Q: The target is the YubB ferredoxin-like domain-containing protein from Deinococcus.

Target sequence: MTNWCQNRLEVSGPTPLLGAWRAAQQGASPGQVGGRSQALSFHAQLPAPPDAPGPHRARRSSDETQRLGLLLTGHADPTPDLPLDSVSWRILHWGCSGDAAHVTLTSLPERLTLEFLTPWGPPLAWLQAVATAWPALGFELRGIEPGNELYVHVRILNGRVQHSEERAPTGQELLEWGYEPDDA

Starting minibinder: EVRQGRLTKYNLHIHLELLKLIVSGPEYEAKVEELLKRLEKAKTQEEVKEIYRELLRTLIEFFKEAPNGEEVVENLRKQLANVGNGEIPPLFPQ

Predicted starting complex, target first:
Amino acid sequence: MTNWCQNRLEVSGPTPLLGAWRAAQQGASPGQVGGRSQALSFHAQLPAPPDAPGPHRARRSSDETQRLGLLLTGHADPTPDLPLDSVSWRILHWGCSGDAAHVTLTSLPERLTLEFLTPWGPPLAWLQAVATAWPALGFELRGIEPGNELYVHVRILNGRVQHSEERAPTGQELLEWGYEPDDA
Amino acid sequence: EVRQGRLTKYNLHIHLELLKLIVSGPEYEAKVEELLKRLEKAKTQEEVKEIYRELLRTLIEFFKEAPNGEEVVENLRKQLANVGNGEIPPLFPQ
């Protein structure tokens, strides 16, 4: 079964600034030859490097290998100078390994609603980067992936996180998002 | 002091993808692909914990042979002993 996270992003603010933001997020996904532009592409704001052949590149030093080990154990933070392949770059800079898929946009005068899928989990790193770049807009993201008992709710205003919650979804949230409850 | 987040399929998937950067060779690559396929199908927290334990053992095996690996091995052993708590270090802001 595919581990798709459903996302609902609401963006609020002055109508002209929402228009500019909407235009800035449109684009084709990376690596899609002849791919159509979609209403939201993480690549449009945060272009990922192109895929290189295989995960191997110039030989990694023992210090770089140690730093990756410290990162995986929580004893180091990601650094921008680590040599990453495209998948790992997307994970660290977007928060998920793939661009938004099946994007739907609903537009109101003071609010945009974007619904989209991401592989495995929500694009929290992309959201923070976008909110920082557009501080006059408000951002609210809800993401759900029941297969890993994940429900995320993040609200950012003035580029600063106002609410951040990660927990299992409730039965009511499962129904709201179109999942069927298990029969007893 | 080490930050810990919830052990979920999402967080573990991120760790498995980064493991591909660290390990190399057909045996390690096959192990990573096996763990990813099992994670896609996992339905219980105990299955997720067991996959995480195997990831940590794989990393311990790799770093035992690595230059400057002793600190990482010690950290991995501590994390392995505490998998039962259902925690995993987050790799990006929460």

All structures and binding effects here are predicted by a model, and none is an experimental finding.

How does the binder fare with Lys9His and Lys20Tyr in helix 1?

A: This variant scores below the starting sequence, which remains the parent sequence. His9 keeps lysine's contacts with target Trp120 and Asn148, while Tyr20 gains target His56 and Arg57. However, binder Arg3 loses its salt bridge to target Asp77, and binder Tyr10 its hydrogen bond to the backbone of target Pro122. Those losses may outweigh the gains.

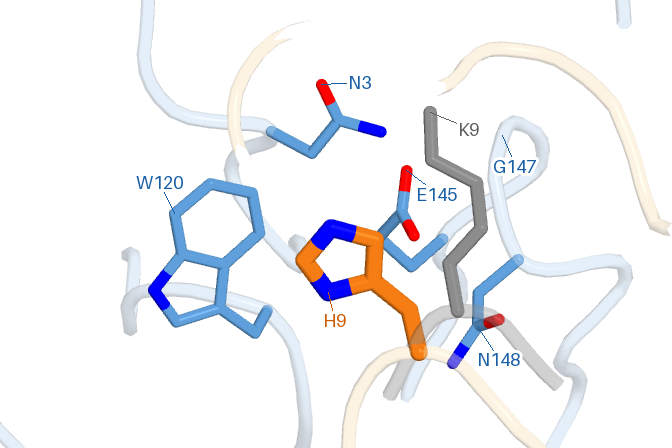
Lys9His near target Trp120 and Asn148, with the old side chain gray, the new one orange and target residues blue. In every panel, a dashed line is a polar contact in that particular model; the text goes by what most predictions agree on, which may be fewer bonds.

Q: What about Ile14Asn, in the same helix?

A: Predicted binding is improved, and Asn14 enters the parent sequence. Both side chains rest against target Ile91. Binder Glu17 gains target Val87, and binder Leu18 takes over contact with target Leu71 from binder Leu91. The helix may settle more favorably, but the contacts do not explain the preference for a polar residue.

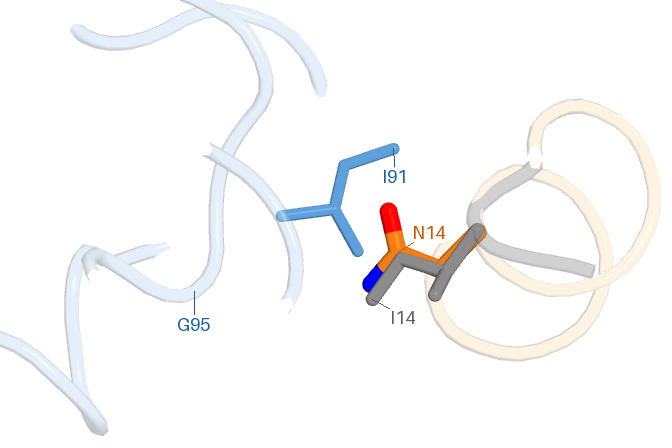
Ile14Asn beside target Ile91 and Gly95.

Q: And His15Leu, one position along?

A: It scores far below the parent sequence. Leucine meets target Leu72 as histidine does, but binder Leu18 loses target Leu71 and Leu72, and binder Glu17 loses target Val87. Histidine's flat ring may help seat the helix in a way that added hydrophobicity cannot replace.

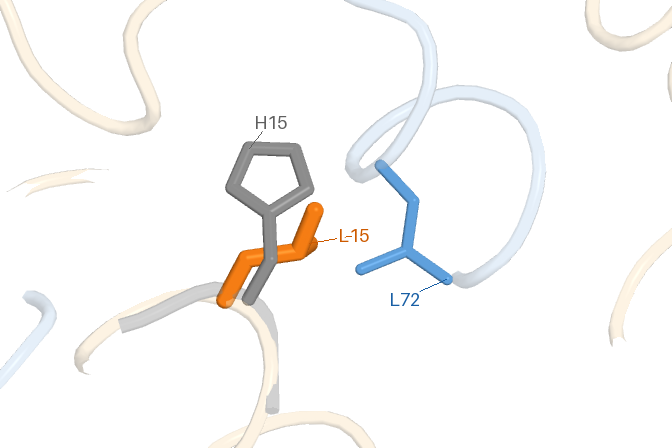
His15Leu beside target Leu72.

Q: What does Leu91Phe do in the binder's C-terminal loop?

A: Predicted binding is reduced. Leucine lies against target Leu72, whereas phenylalanine meets target Ile91 and Leu92 instead. Both surfaces are nonpolar, so the cost may come from leaving Leu72.

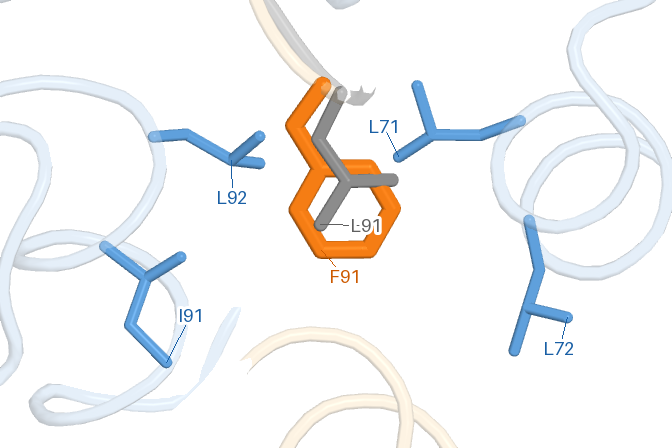
Leu91Phe among target Leu71, Leu72, Ile91 and Leu92.

Q: How do Glu17Ser and Ile22Lys fare together in helix 1?

A: Predicted binding is greatly reduced. The shorter Ser17 keeps target Ile91 but loses Val87. Lys22 gives up isoleucine's contacts with target Leu68 and Leu72 for Leu84 and a hydrogen bond to the Pro83 backbone. Binder Leu21 also loses target Leu68 and Leu84. Disrupted hydrophobic packing is a plausible cause, though neither replacement is isolated.

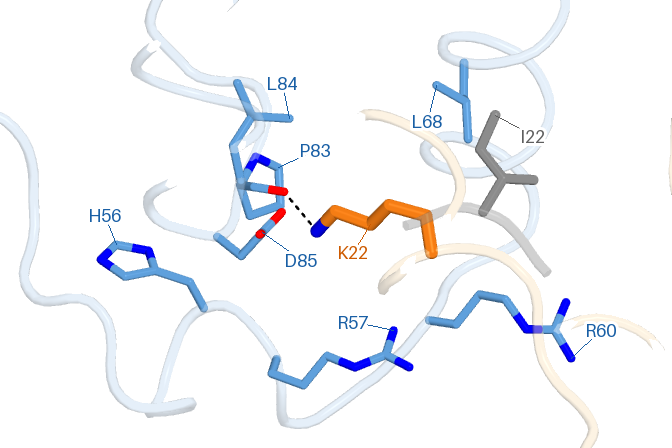
Ile22Lys with target Leu68, Pro83 and Leu84.

Q: What happens with Asn75Thr in helix 4 and Pro89Arg in the C-terminal loop?

A: The pair scores far below the parent sequence. Binder Thr75 still touches target Thr73 but lacks asparagine's packing and hydrogen bond with target His75. Arg89 exchanges proline's fit against target Thr73 and Gly74 for a hydrogen bond to the Thr73 backbone. That bond apparently cannot make up for the lost contacts.

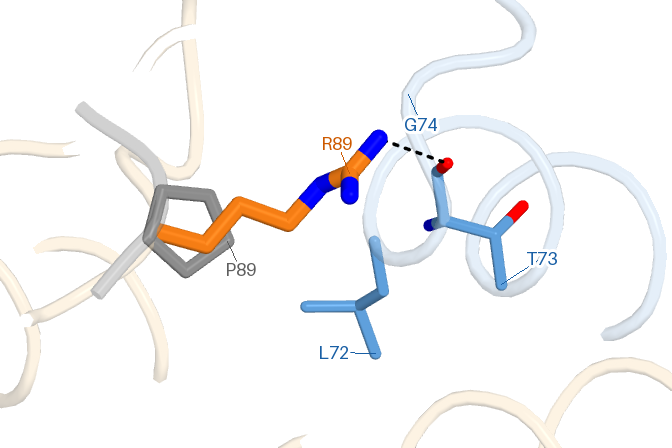
Pro89Arg near target Leu72, Thr73 and Gly74.

Q: And His15Glu with Leu21Ile, both in helix 1?

A: Predicted binding is sharply reduced. Glu15 loses histidine's contact with target Leu72 and finds no stable partner. Ile21 retains target Leu84 and a backbone hydrogen bond to target Arg60, but loses Leu68 and Asp85. A charge beside a nonpolar patch could contribute, as could isoleucine's branching closer to the backbone.

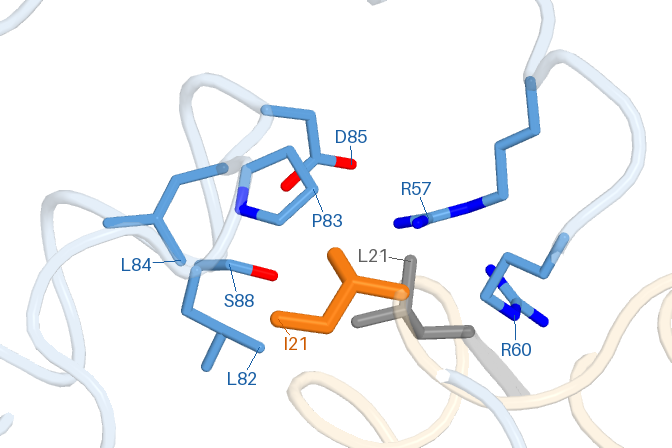
Leu21Ile with target Arg60, Leu84 and Asp85.

Q: What is the effect of Phe63Asn in helix 3?

A: This variant scores far below the parent sequence. The phenylalanine ring covers target Thr65 and Gly69, while asparagine only grazes Thr65. Glycine leaves room on a helix surface for a broad ring, and a small polar amide probably cannot fill that space. The hydrogen bond from binder Asn75 to target His75 also disappears.

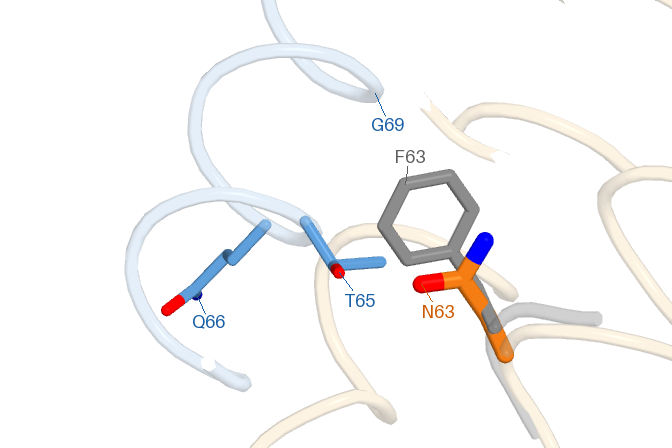
Phe63Asn beside target Thr65, Gln66 and Gly69.

Q: What about Leu91Pro and Phe92Tyr in the binder's C-terminal loop?

A: Together they reduce predicted binding. Pro91 loses target Leu72 and only brushes Leu71, Pro78 and Leu92. Tyr92 meets target Leu92 in place of Gly95 and Ala125. Losing Leu72 echoes Leu91Phe, although tyrosine may share the responsibility here.

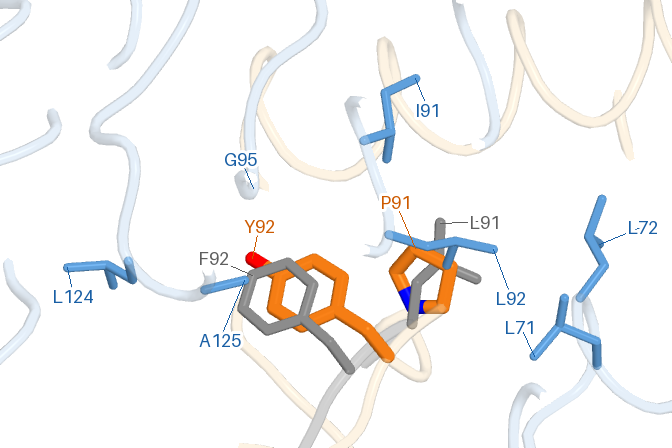
Leu91Pro and Phe92Tyr with target Leu72, Leu92, Gly95 and Ala125.

Q: How does His13Asn, in helix 1, compare?

A: It scores below the parent sequence, where histidine both touches target Trp120 and forms a hydrogen bond with it. Asparagine keeps only the packing, which suggests that its shorter side chain cannot position a polar group for that bond.

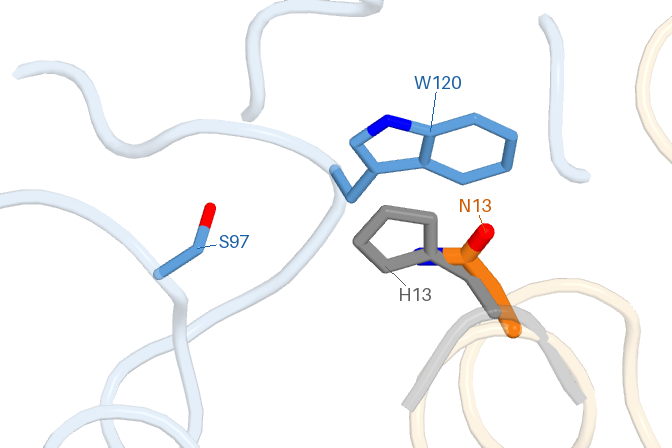
His13Asn near target Ser97 and Trp120.

Q: And Val72Leu in helix 4?

A: Predicted binding is reduced. Leucine keeps valine's contacts with target Gly69 and Leu70 and adds Gln66. Yet binder Asn68, Glu71 and Asn75 lose their packing against target Gln66, Leu70 and Thr73, respectively. The extra bulk may hold these neighbors away from the target helix.

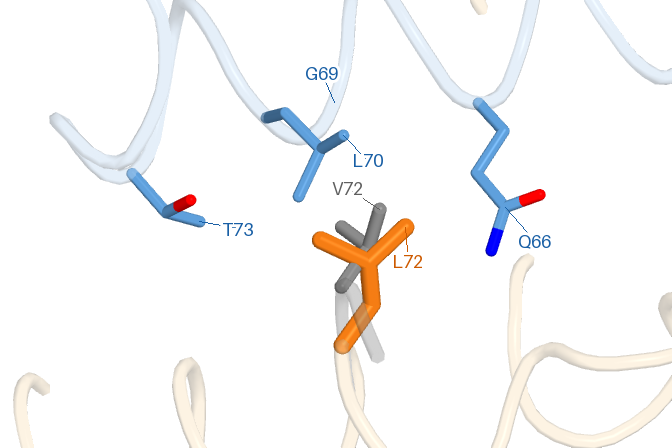
Val72Leu with target Gln66, Gly69, Leu70 and Thr73.

Q: What does Pro26Ser do in the loop after helix 1?

A: It scores above the parent sequence and is carried forward alongside Asn14. Proline has no consistent target contact, and serine only skims target Arg57, but the backbone of binder Ile22 gains a hydrogen bond to target Arg60. Removing proline's rigid ring may let the loop and helix end adjust to the target.

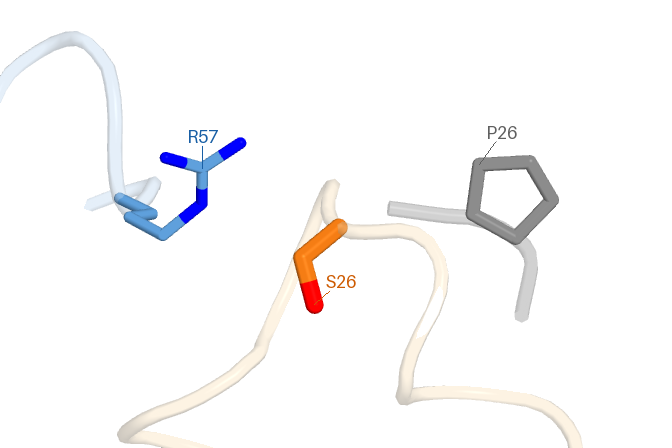
Pro26Ser near target Arg57, with the old binder overlaid on the new pose.

Q: How about Leu19Arg in helix 1?

A: Predicted binding is greatly reduced. Leucine has only marginal contact with target Leu72, while arginine lies against it and forms a hydrogen bond to its backbone. However, binder His15 loses that same residue, and binder Val2 loses target Gly74 and His75. The long, charged side chain may gain its contacts by displacing others.

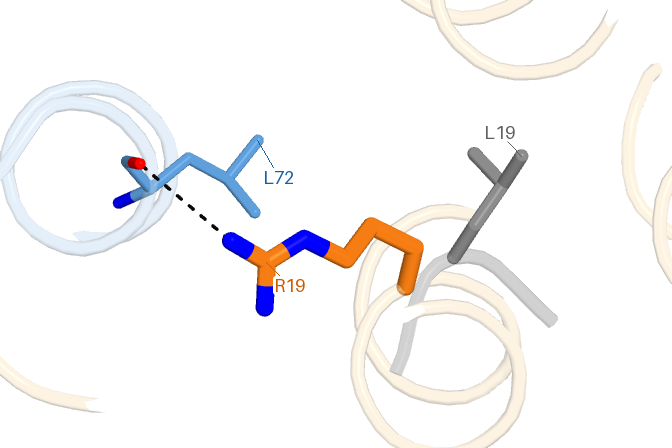
Leu19Arg beside target Leu72.

Q: What comes of Asn11Tyr in helix 1 with Phe92Asn in the C-terminal loop?

A: Predicted binding is improved, and both replacements join the parent sequence. Asn11 scarcely reaches target Glu166, whereas the longer tyrosine lies against it and forms a hydrogen bond. Binder Asn92 trades phenylalanine's contacts with target Gly95 and Ala125 for hydrogen bonds to the backbone of target Ile91 and Leu92. The new polar contacts at either position, or both, could account for the gain.

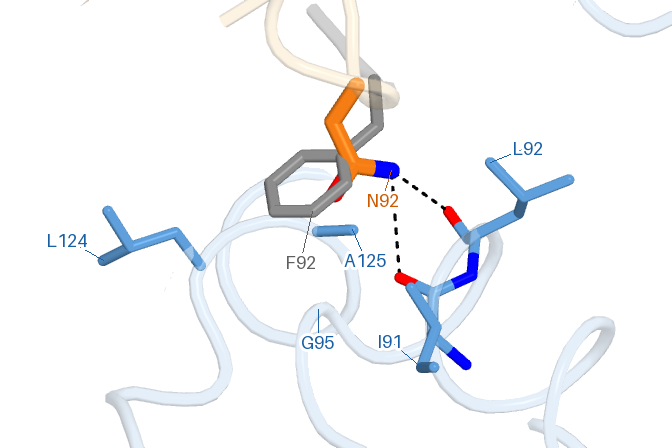
Phe92Asn among target Ile91, Leu92, Gly95 and Ala125.

Q: And His15Glu in helix 1 with Glu40Asp in helix 2?

A: This combination scores far below the parent sequence. Glu15 hardly reaches target Leu72, which histidine rests against. The shorter Asp40 forms a hydrogen bond to target Asn3, but gives up glutamate's packing against Met1 and Trp120 and its bond to the Met1 backbone. The result fits the other His15 variants, though the two effects cannot be separated.

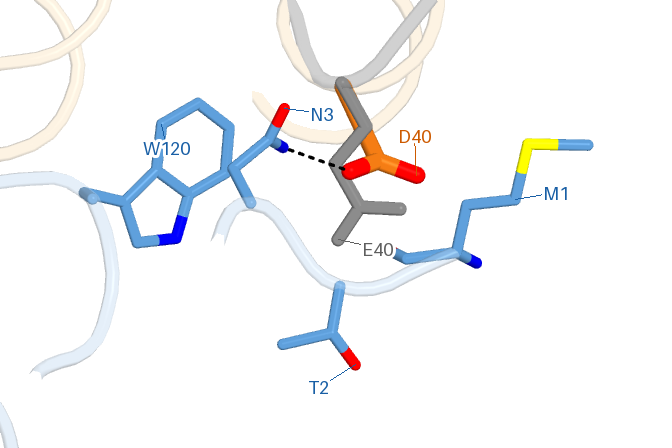
Glu40Asp with target Met1, Asn3 and Trp120.

Q: Which variant ranks highest overall?

A: The one carrying Asn11Tyr, Ile14Asn, Pro26Ser and Phe92Asn. It scores far above the starting sequence, and its interface is predicted with confidence.

Its sequence: EVRQGRLTKYYLHNHLELLKLIVSGSEYEAKVEELLKRLEKAKTQEEVKEIYRELLRTLIEFFKEAPNGEEVVENLRKQLANVGNGEIPPLNPQ

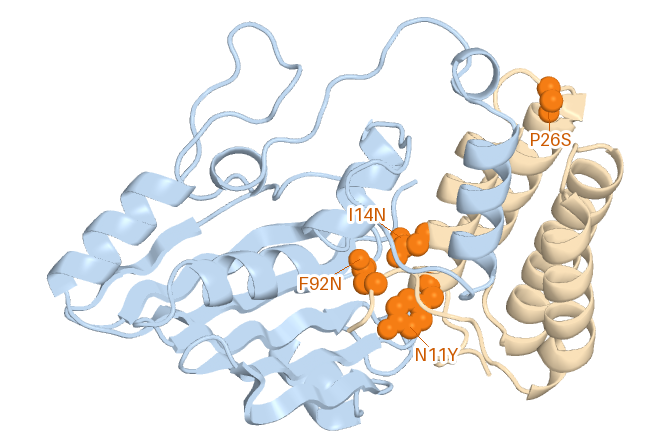
The whole complex, with the target pale blue, the binder pale orange and side chains that differ from the start as orange spheres.

Q: What does this target want from a binder?

A: The predictions favor closely fitted, largely nonpolar coverage of the target helix from Thr65 to Thr73. On the binder, that means an aromatic ring at 63, compact valine at 72, histidine at 15 and leucine at 91. Paired replacements also suggest keeping binder Leu21, Ile22, Asn75 and Pro89.

Around target Trp120, they favor hydrogen-bonding histidine at binder position 13 and, less certainly, glutamate's reach at 40. Elsewhere on the binder they favor asparagine at 14, serine at 26, and Tyr11 with Asn92, which bond to target Glu166 and the target backbone, respectively.

They argue against leucine at binder position 15 and probably glutamate too, arginine at 19, a small polar residue at 63, and extra bulk at 72 or 91. A new contact is best judged together with what its neighbors lose.